The binder in this story covers a patch on an S24 family peptidase from Aeromonas, made up of the loop at the start of the target's chain, several neighboring strands and a little of a helix. Aromatic rings and methionines share this surface with charged side chains. An 80-residue minibinder meets it with a short strand and two helices. All structures and changes in binding here come from computation, not measurement.

The target sequence: MTYQSDEFTTIPAYQVEASAGHGSQITDEAMAEQMAFRTDWLRREGFDPAKMAVIRAKGDSMEPTINDGDVILVRLKNGEAPRDGLYVLRLDGGLFVKRLQFDLGGVRIISDNPLYKSRDLSKAELAELDLVGRVVWAGKKF

The starting binder: ELAIMFRTPEEMVSFFARRAEAGKLSARALAPLLYIAREQLPPGSPLRQEVERLALERHRQDPDGDYPLYDKNGEFIPPQ

Computed backbone of the complex, before any changes:
């Protein structure tokens, strides 16, 4: 259930572990936390609230780009081919924020924190990758 | 750009109810607030009752308004 008016529109917010395998789920029946954005801003940016989710980042794997407690706005997957950028991925039942770099041979999955190693996937492994959505905005808490 | 997190329906309704009390919400913005308050808060909730009061007051202040909150029988018209 979301609030929508000419001034503010709310988008459901979910929690994810940036480095943990058992983060919060993007589901369903409980009334989710809500984040209000100005409706004008969403329209100017081309962000359709019905196709968006808010995720609270947890962990340090994307520092300094995304810090623990940051809020990210995610455009949910819509069938378009993915391209370089920041994404929310579902891996082993958990949700993770990663940078993806695509090339002719596959994709590199990058944690922006250099203490974490990147991982290369082939085209076959890429086809099995569960992309939840593309990160389009991030805000600092407080 | 301001982004505001609401952890519960009560927080969300409270925030927008304060804006309504301050005269910052149109009838068009009050309708979804009233709808959510009725869906998410129990009938005895003081916060729900406050939103219902604000909606009635707004309706009475604008009897010829473009966006009626209640029909001719006094029933709430949910937002589309």
């Amino acid at each position: 259930m979301t609030y929508q008016s000419d001034e503010f529109t709310t988008i459901p917010a979910y929690q994810v572990e940036a480095s943990a395998g058992h983060g919060s789920q993007i589901t369903d029946e409980a009334m989710a936390e809500q984040m209000a954005f100005r409706t004008d801003w969403l329209r100017r940016e081309g962000f359709d609230p019905a196709k968006m989710a808010v995720i609270r980042a947890k962990g340090d794997s994307m520092e300094p780009t995304i810090n623990d407690g940051d809020v990210i706005l995610v455009r949910l997957k819509n069938g378009e081919a993915p391209r370089d950028g920041l994404y929310v991925l579902r891996l082993d039942g958990g949700l993770f924020v990663k940078r993806l770099q695509f090339d002719l041979g596959g994709v590199r999955i990058i944690s922006d924190n250099p203490l974490y190693k990147s991982r290369d996937l082939s085209k076959a492994e890429l086809a099995e990758l569960d992309l939840v959505g593309r990160v389009v905005w991030a805000g600092k808490k407080f | 750009e301001l982004a505001i997190m609401f952890r519960t329906p009560e927080e969300m309704v409270s925030f927008f109810a304060r804006r309504a009390e301050a005269g910052k919400l149109s009838a068009r913005a009050l309708a979804p607030l009233l709808y959510i308050a009725r869906e998410q808060l129990p009938p005895g909730s003081p916060l729900r009752q406050e939103v219902e009061r604000l909606a009635l007051e707004r309706h009475r202040q604008d009897p010829d308004g473009d966006y009626p909150l209640y029909d001719k029988n006094g029933e709430f018209i949910p937002p589309q």

Every substitution is in the binder, and target residues are always identified as such. Each candidate is compared with the parent sequence, the best design up to that point.

What do E1Q, at the chain's tip, and R19M, in the first helix, do together? They are predicted to be beneficial. E1 has no stable partner, whereas Q1 makes a backbone hydrogen bond to target R38, and L2 now pairs its backbone with that residue too. M19 gives up arginine's salt bridge to target E7 but rests against both E7 and target F8. The extra backbone bonding may outweigh the lost charge pair. Both substitutions enter the parent sequence.

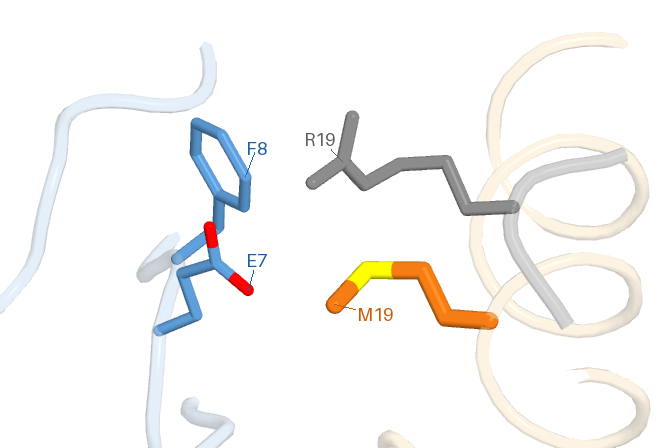
R19M beside target E7 and F8, with the old side chain in gray, the new one in orange and target residues in blue. Here and below, any dashes link polar atoms that lie close in one sampled model; the description keeps to bonds found in a majority of the models.

How do A3R, just before the strand, and P9D, in the first helix, fare? They fall far behind in the prediction, with no reliable placement for the binder. In the parent, A3 sits against target M35 and F37, and P9 against target M31. Putting charges beside these nonpolar partners is a plausible cause.

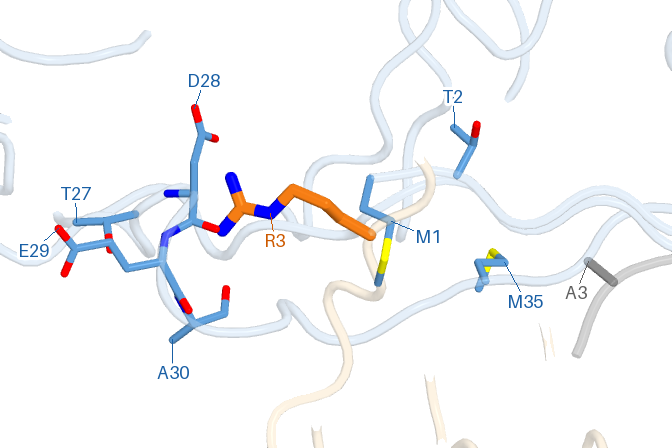
A3R laid onto the parent's pose, near target M35 and T27 to A30.

What about I4M and F6W, both in the strand? The predicted effect is strongly negative, and the binding mode becomes uncertain. I4 and F6 form backbone hydrogen bonds with target A36 and Q34, respectively, while their side chains reach target F8 and T10. Both replacements are hydrophobic, so the trouble may be shape.

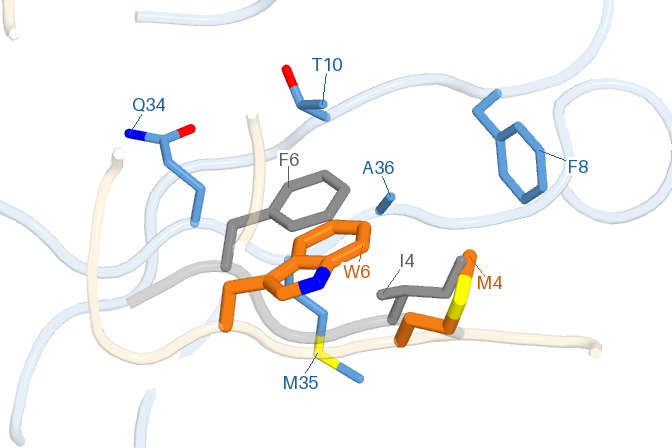
I4M and F6W with target F8, T10, Q34 and A36.

What happens with L33N, in the second helix? This candidate is a far poorer predicted binder and has no dependable pose. L33 lies against the ring of target Y3. Asparagine is polar and less suited to a helix, so it may undermine that contact, the binder's fold, or both.

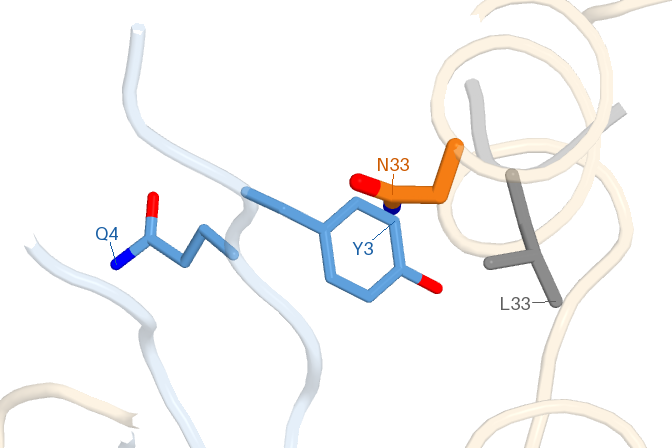
L33N laid onto the parent's pose, beside target Y3 and Q4.

How does the binder respond to M12A and I36Q, one in each helix? The pair is predicted to be highly deleterious, leaving its position unresolved. M12 spans target Y3, T10, M31 and Q34, and I36 touches target M1 and Y3. Shortening one and making the other polar probably thins the nonpolar cover around target Y3.

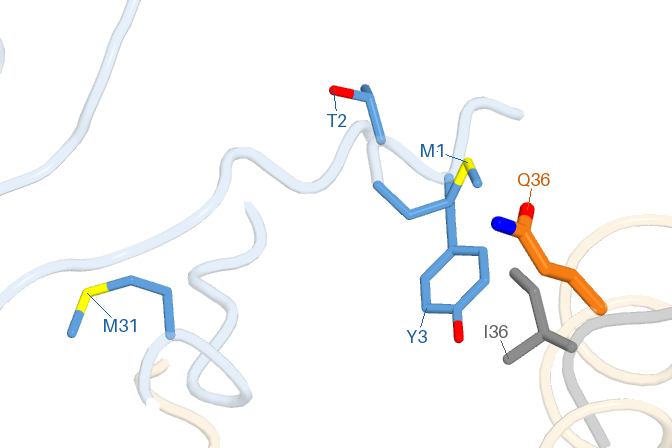
I36Q near target M1, Y3 and M31.

Where do M5F in the strand and I36L in the second helix lead? The candidate comes out behind in the prediction. M5 touches target A13 and M35, whereas F5 keeps M35 but trades A13 for target E33 and R56. L36 retains isoleucine's partners. Binder L25 and S26 gain contacts around target E7, but I4 loses target F8, F6 loses target T10 and P9 loses target M31, suggesting that the strand sits less snugly.

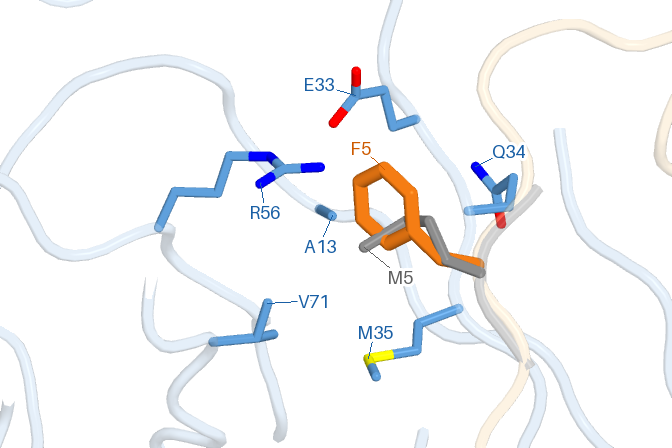
M5F among target A13, E33, M35 and R56.

What comes of L2V, near the tip, with L33Y in the second helix? The predicted effect is sharply negative, and no trustworthy complex emerges. L2 rests on target W41 and W137 and bonds to the backbone of target R38. Valine has less reach, while tyrosine may crowd the spot where L33 meets target Y3. Either could be responsible.

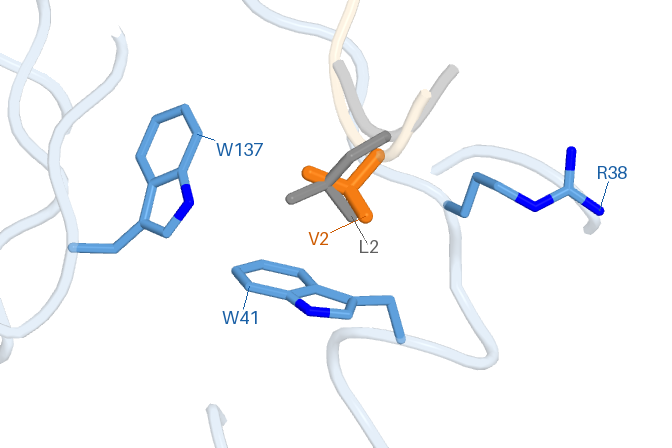
L2V beside target R38, W41 and W137.

And L2P with M19R, which returns arginine to the first helix? This is a better predicted binder. M19's contacts with target E7 and F8 give way to a salt bridge with E7, and R7 regains a contact with target E33. Proline has no backbone NH to donate, and P2 holds none of leucine's contacts steadily. The restored charge pair may compensate, though its contribution isn't isolated. The parent sequence now differs from the start by E1Q and L2P.

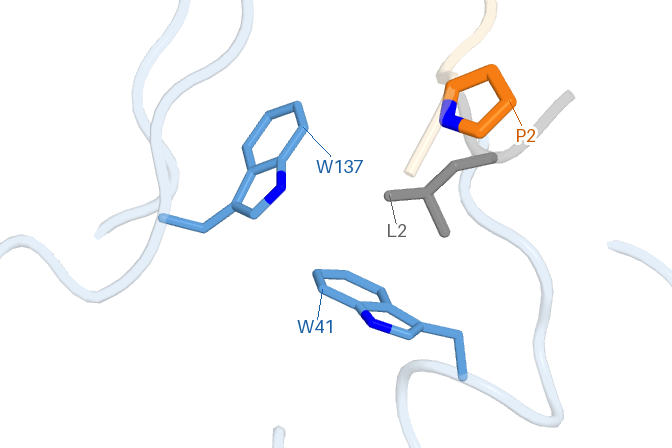
L2P near target W41 and W137.

What follows from M5L in the strand and R7F in the loop after it? The candidate lands far behind in the prediction, without a settled pose. M5 lies across target A13, E33 and M35, where branched leucine may fit poorly. R7 makes a salt bridge with target E33, which phenylalanine cannot supply.

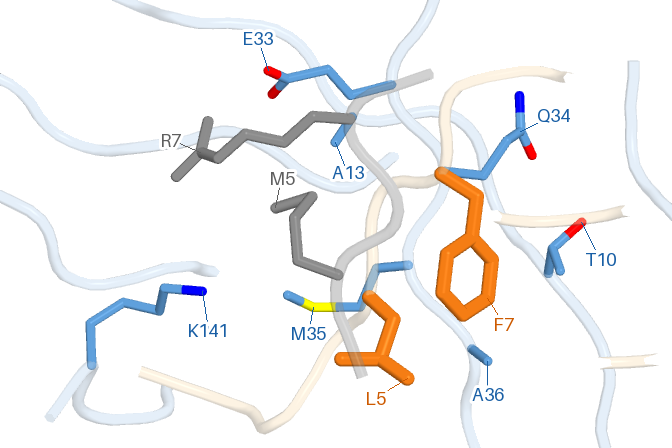
M5L and R7F laid onto the parent's pose, near target A13, E33 and M35.

How does R7H do alongside L33Y? The combination is predicted to be very deleterious, and its placement is unreliable. Mostly uncharged, histidine would weaken the pairing with target E33. Still, L33Y is a recurring suspect, since no replacement so far for the leucine beside target Y3 has given a credible complex.

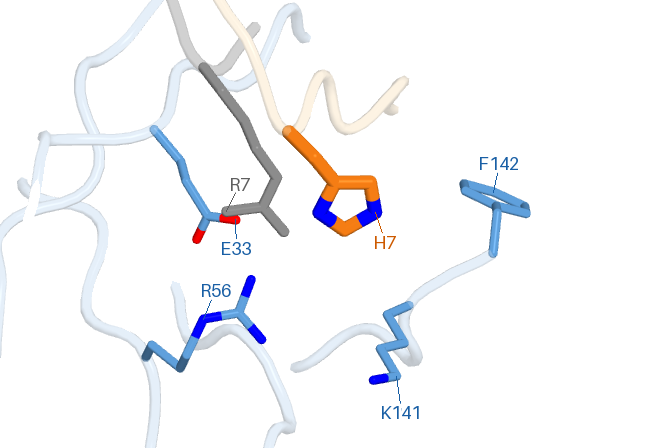
R7H near target E33, R56 and K141.

What do Q1R at the tip and F16L in the first helix bring? They make a much poorer predicted binder. Q1 rests on target W41, while R1 only grazes target R38, a like charge. F16 spans target Y3, F8 and T10, but the smaller L16 keeps only Y3. F6 and M12 also lose contacts, although P2 gains target R38, W41 and W137. The phenylalanine may be holding this aromatic cluster together.

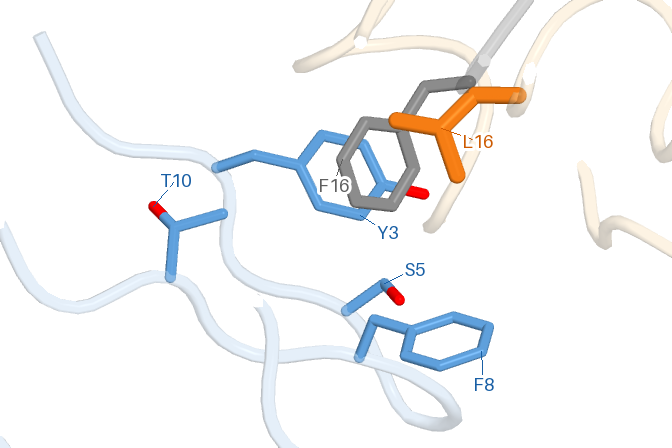
F16L among target Y3, F8 and T10.

What if R7H is paired with M12Q in the first helix? The predicted effect is roughly neutral. H7 replaces the salt bridge to target E33 with a hydrogen bond, and removes a positive charge near target R56, which may offset the loss. Q12 keeps methionine's contact with target Q34 but not with target Y3. That H7 is tolerated here points further toward L33Y in the earlier pairing. The parent sequence stays as it is.

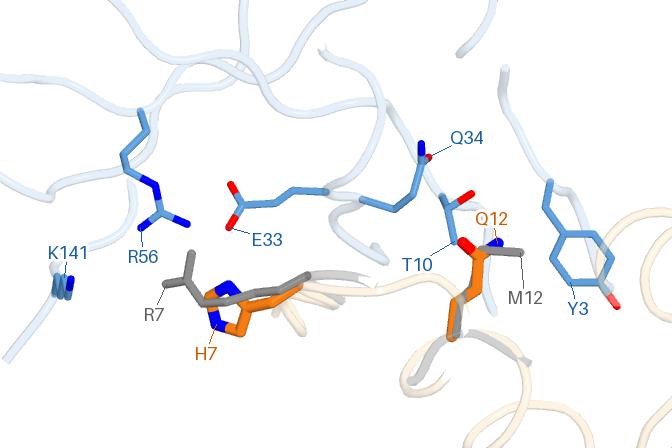
R7H and M12Q with target Y3, E33, Q34 and R56.

How do the strand neighbors M5R and F6Y perform? They come out far behind in the prediction, with the pose left in doubt. Arginine would bring a charge to the nonpolar target A13 and M35. Tyrosine adds a hydroxyl to a ring nestled among target T10, Q34 and A36, perhaps without room for it.

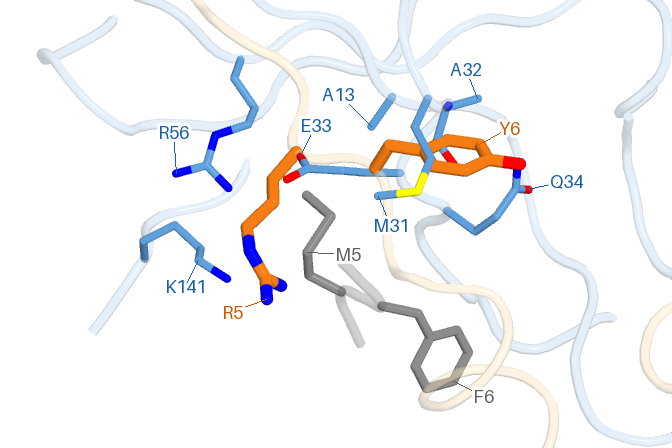
M5R and F6Y laid onto the parent's pose, near target A13, E33, Q34 and R56.

What is the effect of F16Y and L33K, one on each helix? It is predicted to be severely deleterious, and the binder finds no convincing position. Both original side chains touch target Y3, and F16 also reaches target F8 and T10. A hydroxyl and a charge would probably be costly to bury there.

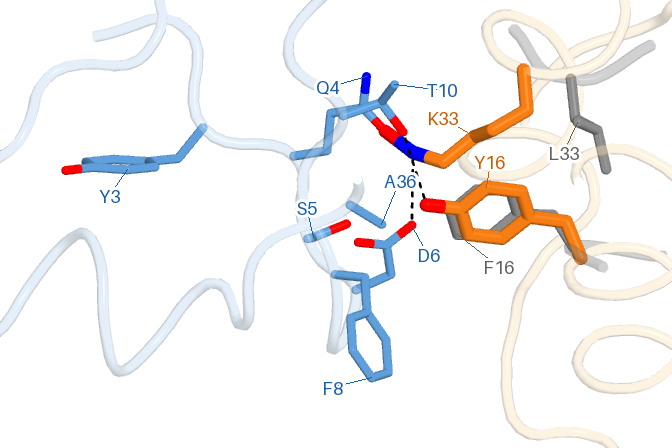
F16Y and L33K around target Y3, F8 and T10.

Where does R7K with R19Y leave the design? It is a poorer predicted binder. K7 still touches target E33 and remains near the like charge of target R56, but makes no salt bridge. Y19 leans on target F8 instead of pairing with target E7. Losing both charge pairs is a likely explanation.

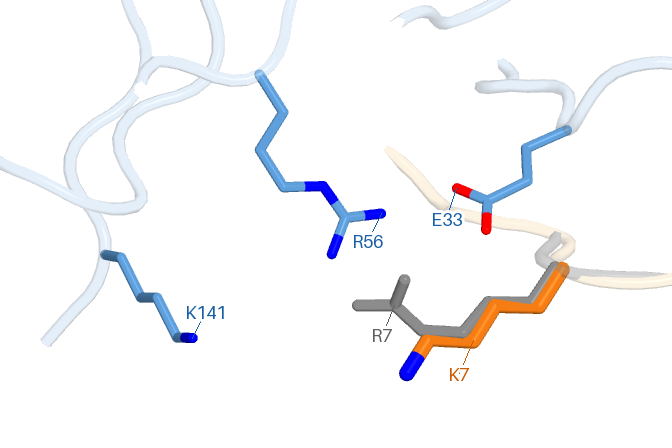
R7K with target E33, R56 and K141.

How does the strand take I4W and M5V? The predicted effect is heavily negative, with no well-defined complex. Tryptophan is much bulkier than the isoleucine beside target F8, and valine may be too short to span target A13 and M35 as methionine does.

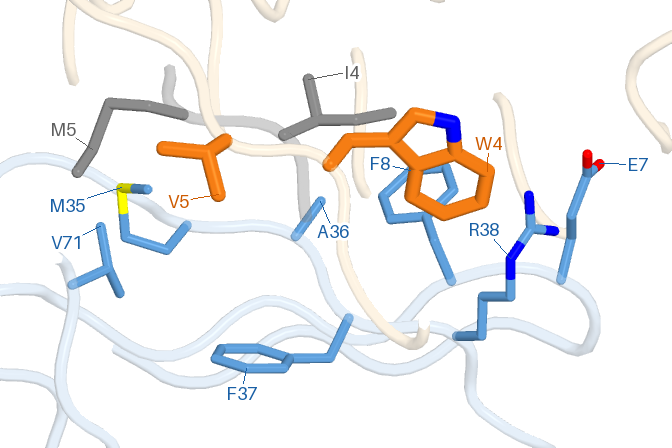
I4W and M5V near target F8, M35, A36 and F37.

What does P32E do in the second helix? It comes out ahead in the prediction. Like the proline, E32 lies against target Y3, and binder K24 gains a contact with target E7. The contacts explain little here, but glutamate restores a backbone NH and may let the helix settle more comfortably. P32E joins the parent sequence.

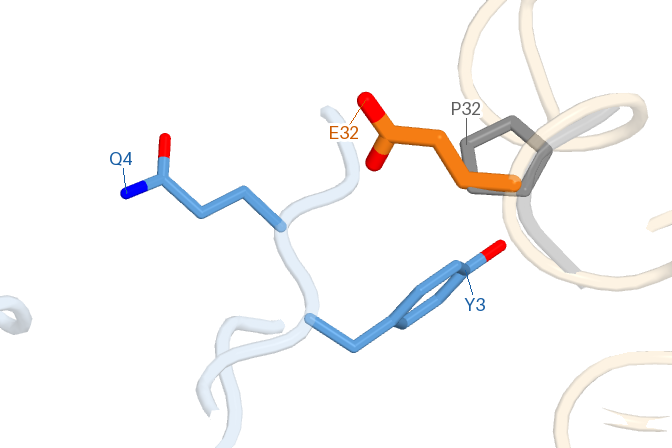
P32E beside target Y3 and Q4.

And M5F combined with M12L in the first helix? The result is a far poorer predicted binder. F5 again loses target A13, touching target E33 and M35. L12 keeps target Q34 but exchanges target Y3 and T10 for target M31. Both appear to shift away from spots that the flexible methionines reach.

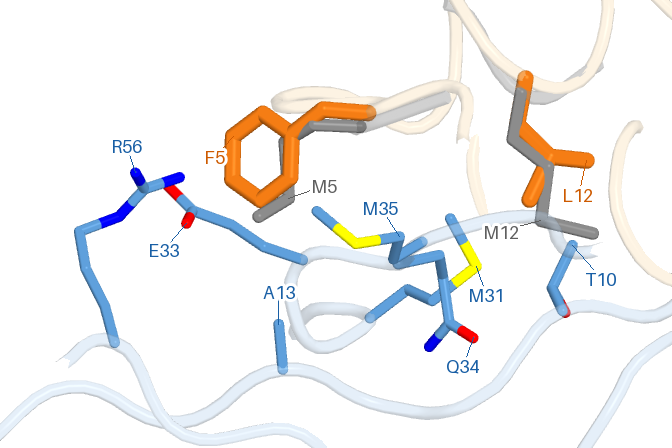
M5F and M12L among target T10, A13, M31, Q34 and M35.

The best design overall carries E1Q, L2P and P32E. It is a far better predicted binder than the start, and its interface is modelled with confidence.

Its sequence: QPAIMFRTPEEMVSFFARRAEAGKLSARALAELLYIAREQLPPGSPLRQEVERLALERHRQDPDGDYPLYDKNGEFIPPQ

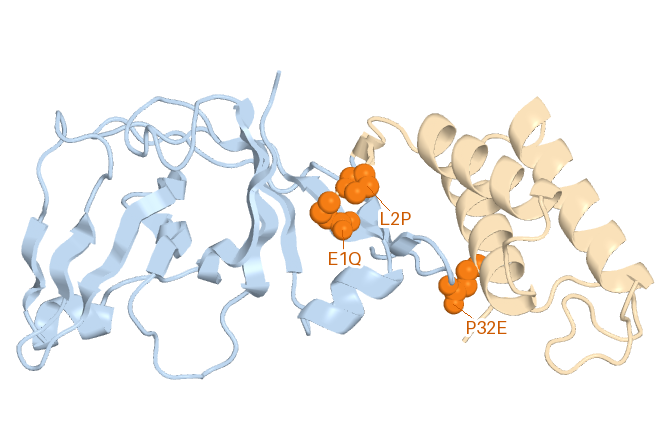
The final complex, with the target in pale blue, the binder in pale orange and side chains that differ from the start as orange spheres.

So what does this target want? The predictions favor a binder strand paired with the backbone of target Q34 and A36, with isoleucine at 4, an unbranched methionine at 5 reaching target A13 and M35, phenylalanine at 6 and a small alanine just before it at 3. They also favor nonpolar cover for target Y3, F8 and T10, supplied by M12, F16, L33 and I36, though glutamine at 12 is tolerated alongside H7.

Around the edges, the predictions favor arginine at 19 for target E7, arginine or histidine at 7 for target E33, glutamate over proline at 32, and glutamine and proline at the tip. They disfavor added charge, hydroxyls or bulk in the nonpolar center, and trimming its side chains. Most substitutions come in pairs, so the firmest single-position lessons from the predictions are to prefer E32 and to keep L33.